Target: Carrier domain-containing protein from Gammaproteobacteria, possibly a single domain of it.

Target sequence: MKYLKLVLYSVLAITYSNFVWANSCDAVDDKVLDAMAKTLDVRVDEIAIDKTFYAQNFDTDVLDLITVVVDIEEAIGVELKDEDVVDPVVYFDEEEFKPKIKNKVTVREFQEIVHKACANSLH

Starting nanobody, numbered sequentially along the chain: QVQLVESGGGLVQAGDSLRLACAASGITSSIQAMGWFRQAPGKEREYIARISIDKGRTYYADSVKGRYTISRDNAKNTAYLQMNSLKPEDTANYYCAARNREGRNRDPEYFDYWGQGTQVTVSS

Computed backbone of the complex, before any changes:
């Protein structure tokens, strides 16, 4: 009886942890692509992961990026901090006096940024 | 700041079309996006559509997708909402809104400035 309850708790804890983790951050890379495809009105297979937003002729502004981030948050069930997911990708252009997406960030680098932000939000 | 004035509302019949306009004035260079909301009597305000000023990317709520078109004329600082195939359920007060590009609000449906609204009434 005592050992059965202990084993049961261990199994439930392992299963629960894996389930929560799998539902939260394990699918981030795919969720990033789905959110980008939705906002940019393209198919997921049209997104080249190793290219920048600029190199793919995505007509993307900061509002599009924010929209993508919000769609990712809804899909993974986790709120992402601006300093973790927006600030690494966006800079303020003093000459044009507006925020802009950094020209050298690839889609793969954005996926990595979001994955790290997701992991940070869970801990 | 920014002031928004809606126009083009009125009484129409089901199946008709109507075009709303929203003229922005003030510090219009600060506008990142313009949008439209509506509020039917006794209901919460509903997001309808937005358009980004820089790239012209549009977003629509599912309830109006395919029937409404948002557009902009940056030279006139004006956003338009073309509403086709109007239904009695589209009866509402329609509000223009504008989003400031310097703000840090993460909600893409958040807007800083609001017009006073224009009434659209669709009769049977």
């Amino acid at each position: 009886m005592k050992y059965l309850k202990l084993v049961l708790y261990s199994v439930l804890a392992i299963t629960y942890s894996n389930f929560v983790w799998a539902n939260s951050c394990d699918a981030v890379d795919d969720k990033v692509l789905d959110a980008m495809a939705k906002t940019l009105d393209v198919r997921v297979d049209e997104i080249a992961i190793d290219k920048t937003f600029y190199a793919q002729n995505f007509d993307t502004d900061v509002l599009d990026l924010i929209t993508v981030v919000v769609d990712i948050e809804e899909a993974i069930g986790v709120e992402l901090k601006d300093e973790d997911v927006v600030d690494p990708v966006v800079y303020f252009d003093e000459e044009e006096f507006k925020p802009k997406i950094k020209n050298k960030v690839t889609v793969r680098e954005f996926q990595e940024i979001v994955h790290k932000a997701c992991a940070n939000s869970l801990h | 700041q920014v002031q928004l004035v809606e126009s083009g509302g009125g009484l129409v019949q089901a199946g008709d079309s109507l075009r709303l306009a929203c003229a922005a004035s003030g510090i219009t260079s600060s506008i990142q996006a313009m949008g439209w909301f509506r509020q039917a009597p006794g209901k919460e305000r509903e997001y309808i559509a937005r358009i980004s000023i820089d790239k012209g990317r549009t977003y629509y709520a599912d309830s109006v997708k395919g029937r409404y078109t948002i557009s902009r004329d940056n030279a006139k600082n004006t956003a338009y909402l073309q509403m086709n195939s109007l239904k009695p359920e589209d009866t509402a007060n329609y509000y223009c809104a504008a989003r400031n590009r310097e703000g840090r609000n993460r909600d893409p449906e958040y807007f800083d400035y609001w017009g006073q609204g224009t009434q659209v009434t669709v009769s049977s």

All structures and binding effects here were computed rather than measured, and may be mistaken.

## Round 1: S52N/R104H

S52N/R104H made for a much better predicted binder than the starting nanobody. In CDR2, S52 had hydrogen-bonded to target D61, whereas the longer N52 bonded to target D64 and rested against L63. In CDR3, H104 gave up the arginine's salt bridge to target D87. Elsewhere, binder D54 settled against target D61 and binder Y59 gained a hydrogen bond to target D64. The richer CDR2 network probably outweighed the lost bridge, though the mutations were not tested separately. This became the working design.

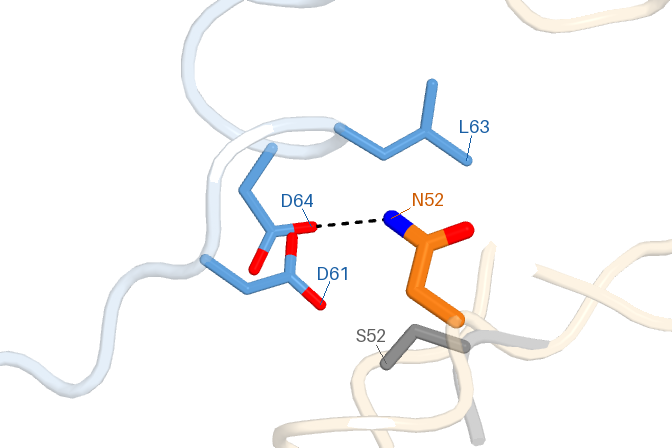
S52N beside target D61, L63 and D64, with the old side chain gray, the new one orange and target residues blue. Dashes in these pictures mark polar contacts in a single prediction; a bond that most other predictions lack is treated as absent in the text.

## Round 2: K55T/D107N

With K55T/D107N in place, the binder was predicted to fall far short of the working design. Binder K55 had lain along target D59, T60 and D61. Threonine left T60 and hydrogen-bonded to D64, while CDR3 position 107 had no stable contact in either form. Binder N52 gained a bond to target D61 but left L63, and binder D54 lost its packing against target D61 and K98. The branched threonine may have unsettled its neighbours. Neither mutation was kept.

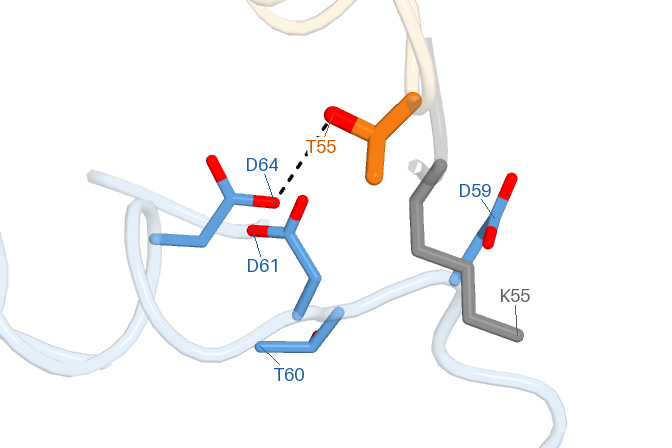
K55T with target D59, T60, D61 and D64.

## Round 3: P108S/Y110M

The P108S/Y110M variant was predicted to bind far less tightly than the working design and was dropped. It could not be placed reliably on the target. Binder P108 had only grazed target L63, T67 and V70, and Y110 had no lasting contact, so the contacts explained little. Proline restricts the backbone, and its loss may have loosened CDR3.

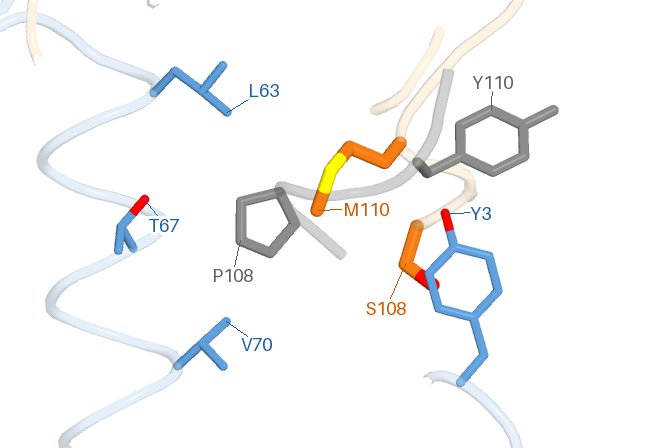
P108S/Y110M overlaid on the earlier pose, with target Y3, L63, T67 and V70.

## Round 4: K55S/E102Y

The K55S/E102Y variant was a stronger predicted binder and became the working design. Where the lysine had simply lain against the target's acidic loop, S55 hydrogen-bonded to D61 and D64, with a backbone bond to D61 as well. A small hydroxyl seemed well suited to sitting close to these carboxylates. In CDR3, E102 had found no steady partner, but Y102 hydrogen-bonded to the backbone of target F97. Either change, or both, could have supplied the gain.

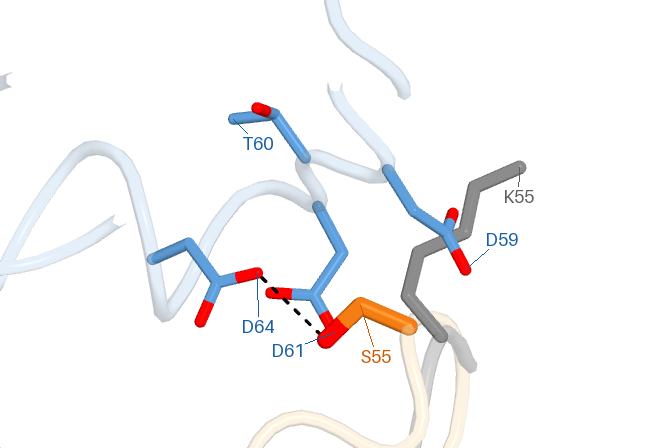
K55S with target D59, T60, D61 and D64.

## Round 5: R57L/R99Q

After R57L/R99Q, modelled binding moved sharply downward, and no dependable pose remained. Binder R57 in CDR2 had lain against target L40 and formed a salt bridge with D64, while binder R99 in CDR3 had leaned on target L63. Leucine could offer a hydrophobic surface but no charge to pair with D64, a plausible cost alongside the shorter side chain at 99. Both arginines stayed.

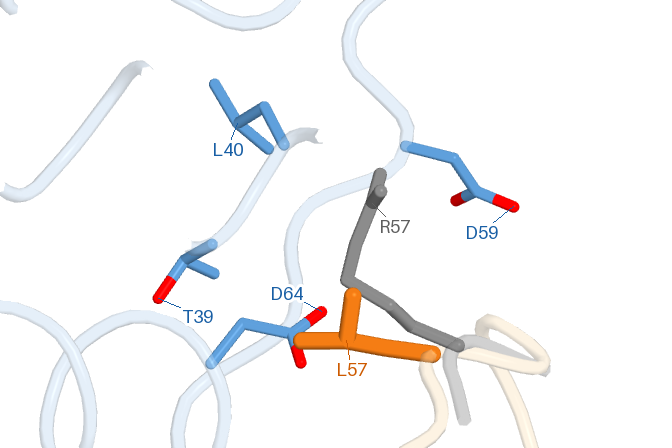
R57L overlaid on the earlier pose, with target T39, L40, D59 and D64.

## Round 6: I53A/Y59F

Our model estimated that I53A/Y59F boosted binding, and both CDR2 mutations were carried forward. Binder position 53 only brushed target D61 before and after. Binder Y59 had touched target T39 and T67 and hydrogen-bonded to D64, whereas F59 kept just the T39 contact. These losses did not explain the gain, but they showed that the tyrosine hydroxyl was dispensable in this pairing.

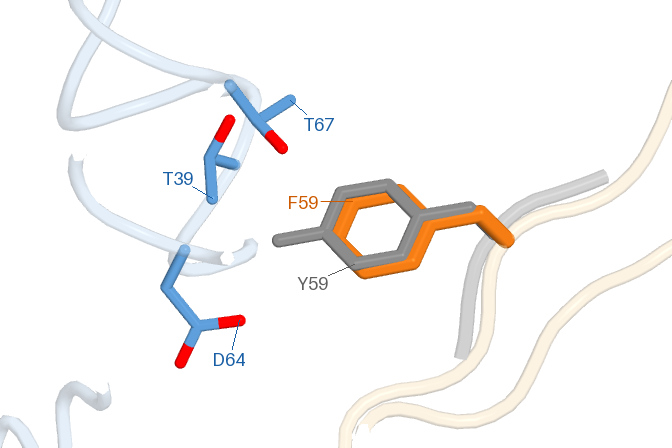
Y59F with target T39, D64 and T67.

## Round 7: S55R/R101W

S55R/R101W made for a far worse predicted binder and was discarded. Binder R55 formed a salt bridge with target D59 and kept the backbone bond to D61, but lost serine's side-chain bonds to D61 and D64. In CDR3, W101 removed a like-charge pairing with target K98 and spread over F92, F97, K98 and P99.

However, binder Y102 lost its hold on target F97, binder P108 left target V70, and binder D54 came near the like-charged target E96. The bulky new side chains may have won their contacts at the expense of better ones.

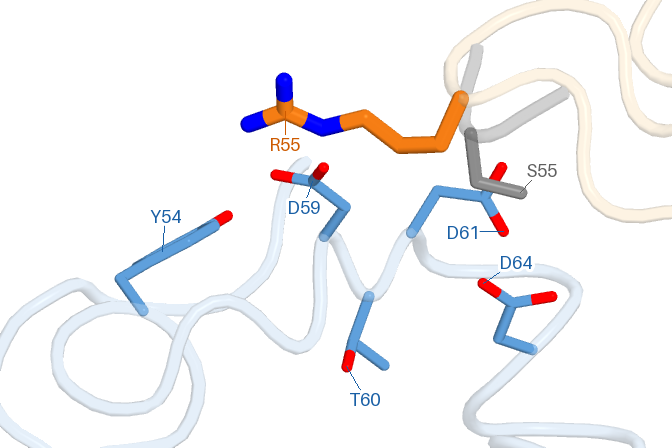
S55R with target Y54, D59, T60, D61 and D64.

## Round 8: R57M/P108H

With R57M/P108H in place, the binder was expected to underperform the working design badly, and its position on the target was uncertain. Binder R57 had been bonding to the backbone of target L40 as well as pairing with D64, and methionine, though long, could do neither job. Histidine also replaced the compact proline ring that sat against target T67 and V70. The pair was set aside.

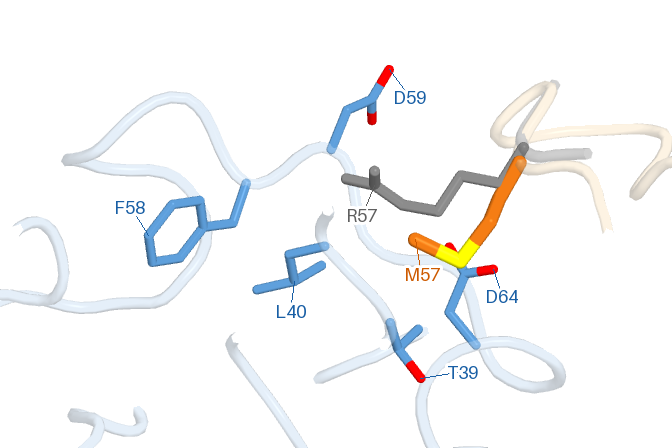
R57M overlaid on the earlier pose, with target T39, L40, F58, D59 and D64.

## Round 9: Q32K/Y102R

The Q32K/Y102R variant was predicted to bind much less tightly, lacked a trustworthy pose and was not kept. Binder Q32 in CDR1 had rested on target L63, and binder Y102 had both touched and hydrogen-bonded to target F97. The mutations put positive charges beside these hydrophobic residues, and R102 may also have been repelled by target K98.

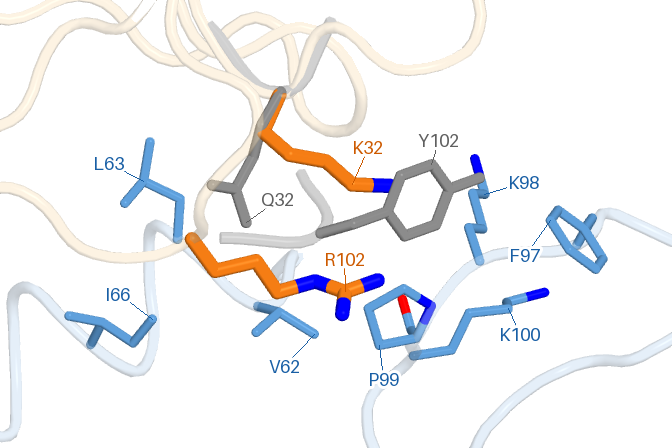
Q32K/Y102R overlaid on the earlier pose, with target V62, L63, I66 and F97 through K100.

## Round 10: Y102R/R106H

The Y102R/R106H variant was a far weaker predicted binder, with no settled placement, so the working design stood. The tyrosine facing target F97 was again removed. Binder R106 in CDR3 had formed salt bridges with target E73 and D82 and bonded to the backbone of L80. A shorter, mostly neutral histidine was unlikely to span that acidic site, although its effect could not be separated from that of Y102R.

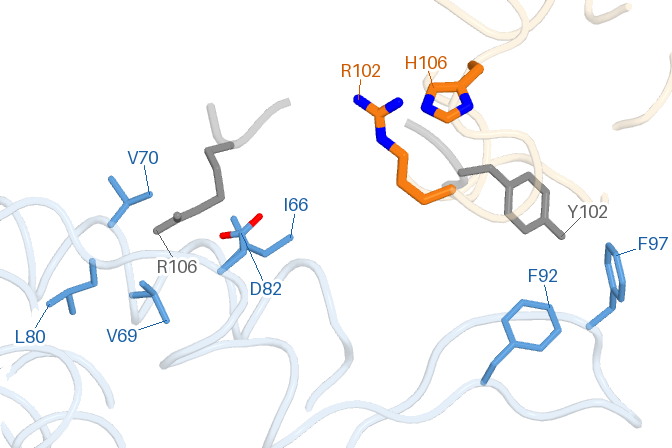
Y102R/R106H overlaid on the earlier pose, with target residues including L80, D82, F92 and F97.

## Round 11: S55D/P108N

Following S55D/P108N, computed binding dropped steeply and the binding mode became unclear. Binder S55 had been hydrogen-bonded to target D61 and D64, which an aspartate would be expected to repel. N108 meanwhile put a polar amide where proline had met target T67 and V70. Neither change was adopted.

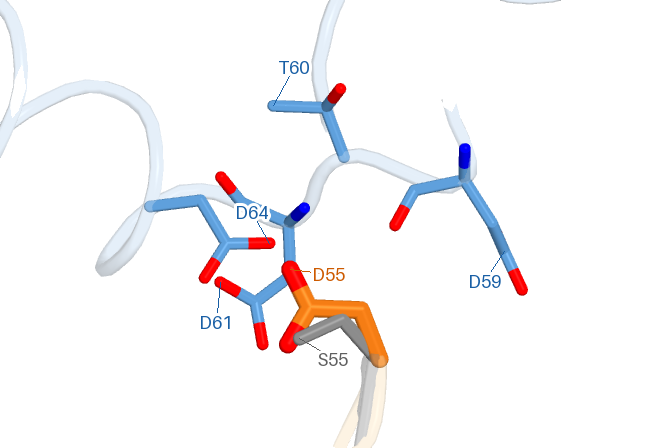
S55D overlaid on the earlier pose, with target D59, T60, D61 and D64.

## Round 12: D54S/R57G

Our model estimated that D54S/R57G greatly diminished binding, and it found no convincing pose. Binder D54 in CDR2 had formed a salt bridge with target K98 while sitting close to the like-charged D61. Serine would ease that repulsion but forfeit the bridge, and glycine removed the whole arginine side chain that had engaged target L40 and D64. Any relief seemed too small to cover these losses, and the variant was dropped.

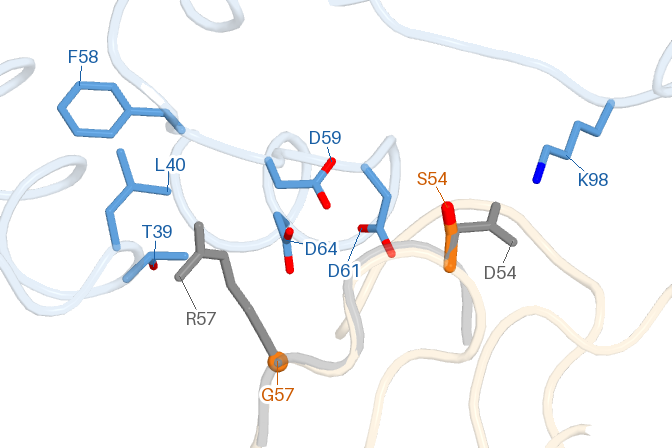
D54S/R57G overlaid on the earlier pose, with target residues including L40, D61, D64 and K98.

## Round 13: A33G/N52D

A33G/N52D made for a much poorer predicted binder that could not be positioned with confidence. Binder A33 had been only lightly in touch with target L63, though glycine could have made CDR1 more flexible. N52D kept the side chain's shape but swapped a hydrogen-bond donor for a negative charge facing target D64, which looked the likelier problem. The working design was unchanged.

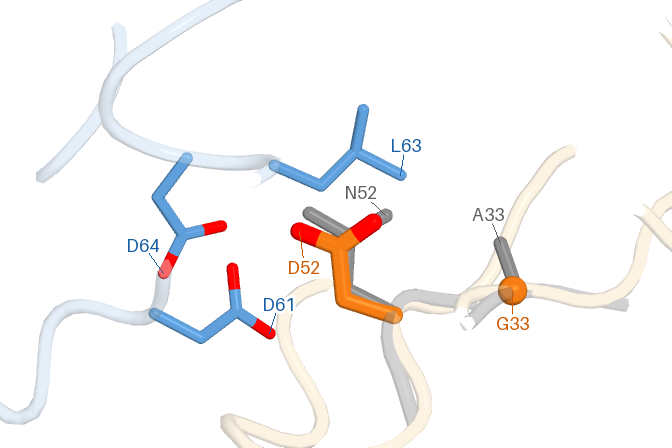
A33G/N52D overlaid on the earlier pose, with target D61, L63 and D64.

## Round 14: R50Q/Y102F

With R50Q/Y102F in place, the binder appeared in the predictions to trail the working design by far, and its pose was unresolved. Binder R50 in CDR2 had hydrogen-bonded to target T67, which the shorter glutamine might not reach. F102 kept the aromatic ring but lacked the hydroxyl available for bonding to the backbone of target F97. The ring alone may not have sufficed, though R50Q could equally have caused the fall. Both were rejected.

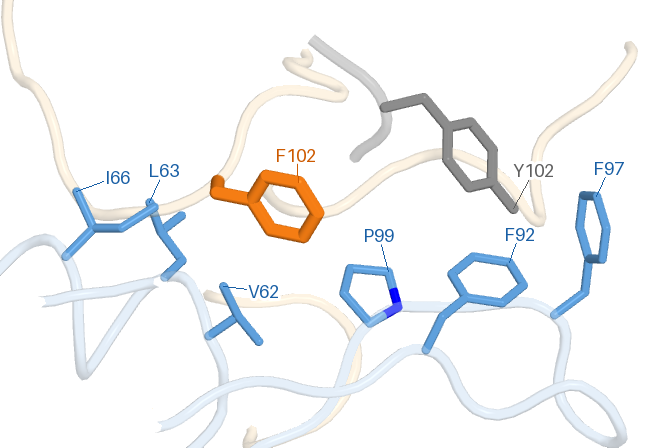
Y102F overlaid on the earlier pose, with target V62, L63, I66, F92, F97 and P99.

## Round 15: S55N/R57K

The S55N/R57K variant was predicted to bind far less tightly despite its conservative chemistry, and was not retained. Binder N55 still bonded to target D64 but lost D61, and binder K57 kept the D64 salt bridge but lost L40. Both turned to the backbone of target D59, and binder D54 no longer rested against target D61. Keeping polarity and charge was not enough, which suggested that serine's small size, arginine's broad guanidinium group or both mattered.

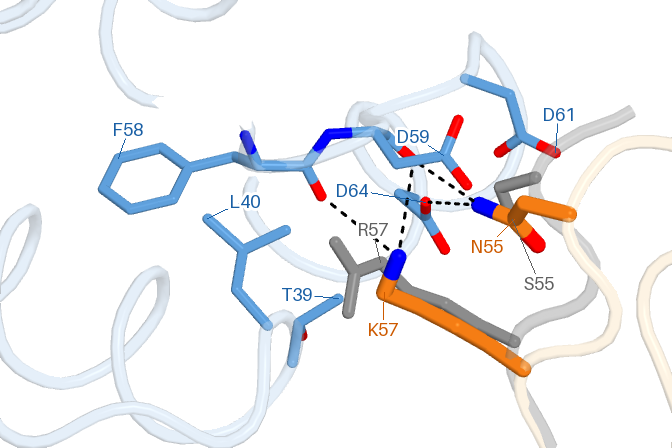
S55N/R57K with target T39, L40, F58, D59, D61 and D64.

## Round 16: D54H/S55R

The D54H/S55R variant was a much weaker predicted binder, gave no reliable pose and was discarded. Histidine removed the binder's negative charge opposite target K98, and arginine again replaced the serine nestled by target D61 and D64. As in round 7, an acidic surface did not guarantee a benefit from arginine, perhaps because this spot had little room for it.

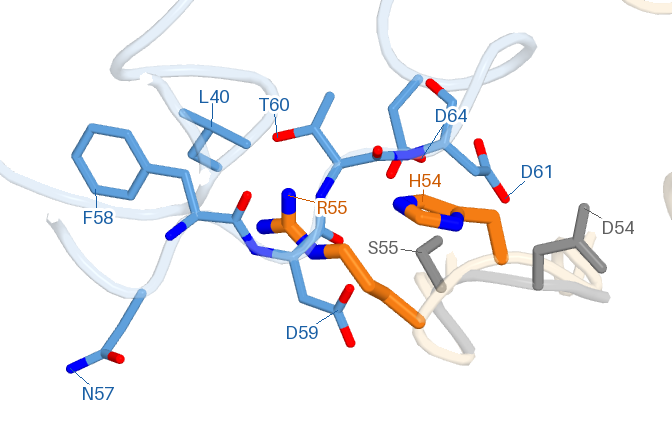
D54H/S55R overlaid on the earlier pose, with target L40, N57 through D61, and D64.

## Round 17: R50Q/R57N

After R50Q/R57N, modelled binding fell a long way, with no well-defined complex. The binder's arginines had reached target T67 from position 50 and target L40 and D64 from position 57. The amides could still donate hydrogen bonds, but they were shorter and uncharged, probably a poor trade beside an acidic helix. The arginines were kept.

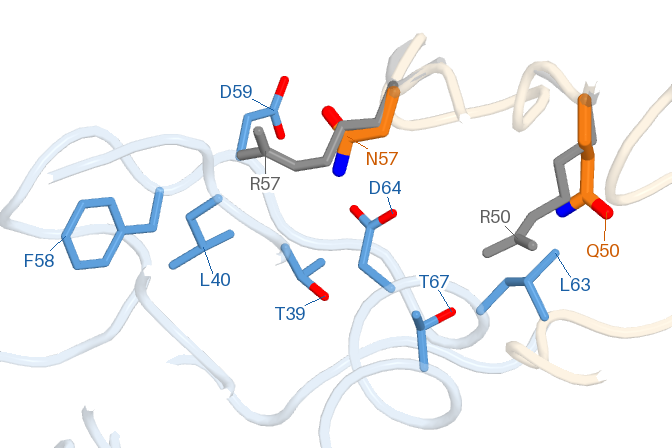
R50Q/R57N overlaid on the earlier pose, with target residues including L40, D64 and T67.

## Round 18: S55Y/P108M

Our model estimated that S55Y/P108M diminished binding, clearly though not drastically. Binder Y55 lay along target D59, T60 and D61 without serine's hydrogen bonds, and binder M108 touched target L63 and T67 but missed V70. Binder R57 gained a bond to the backbone of target T39. However, binder R50 lost its bond to target T67, and binder D54 and F59 lost their packing against target K98 and T39, respectively. The larger side chains seemed to shift the fit, and neither was kept.

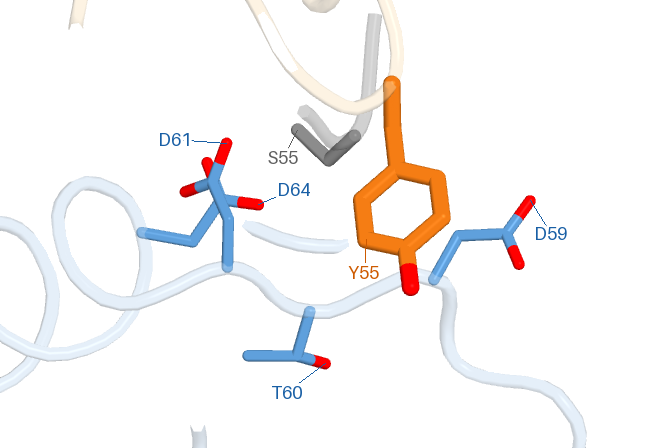
S55Y with target D59, T60, D61 and D64.

## What the predictions favored

The best design was that of round 6, carrying S52N/I53A/K55S/Y59F/E102Y/R104H. It was predicted to bind far better than the start, with a confidently modelled interface.

Final sequence: QVQLVESGGGLVQAGDSLRLACAASGITSSIQAMGWFRQAPGKEREYIARINADSGRTFYADSVKGRYTISRDNAKNTAYLQMNSLKPEDTANYYCAARNRYGHNRDPEYFDYWGQGTQVTVSS

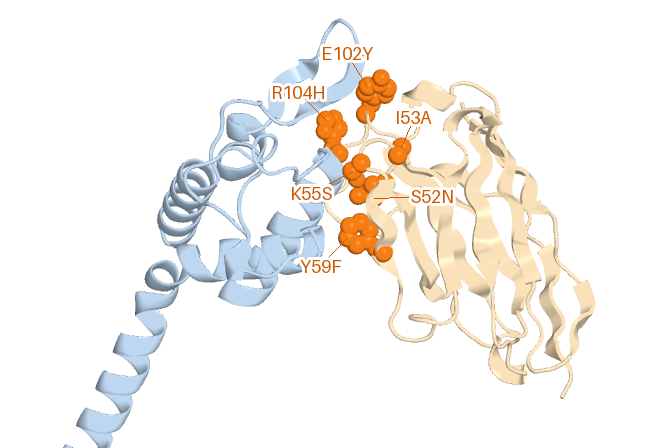
The final complex, with the target pale blue, the binder pale orange and side chains that differ from the start as orange spheres.

Because mutations always came in pairs, the preferences at single positions remained inferences. The predictions favored a CDR2 that offered well-fitted hydrogen-bond donors to target D61 and D64: asparagine at binder position 52, a small serine at 55, and arginine at 57, which also reached target L40. Every variant that replaced binder R57 was predicted to be far worse, even with lysine. Around this core, binder R50 bonded to target T67, binder D54 paired with target K98, and binder F59 needed no hydroxyl to rest on target T39.

In CDR3, the predictions favored tyrosine at 102 for target F97, arginine at 106 for target E73, L80 and D82, and proline at 108 against target T67 and V70. Binder Q32 and R99 helped cover target L63. The predictions argued against new negative charge at binder positions 52 or 55, larger residues at 55, arginine at 102, and added bulk that gained contacts by displacing those of its neighbours.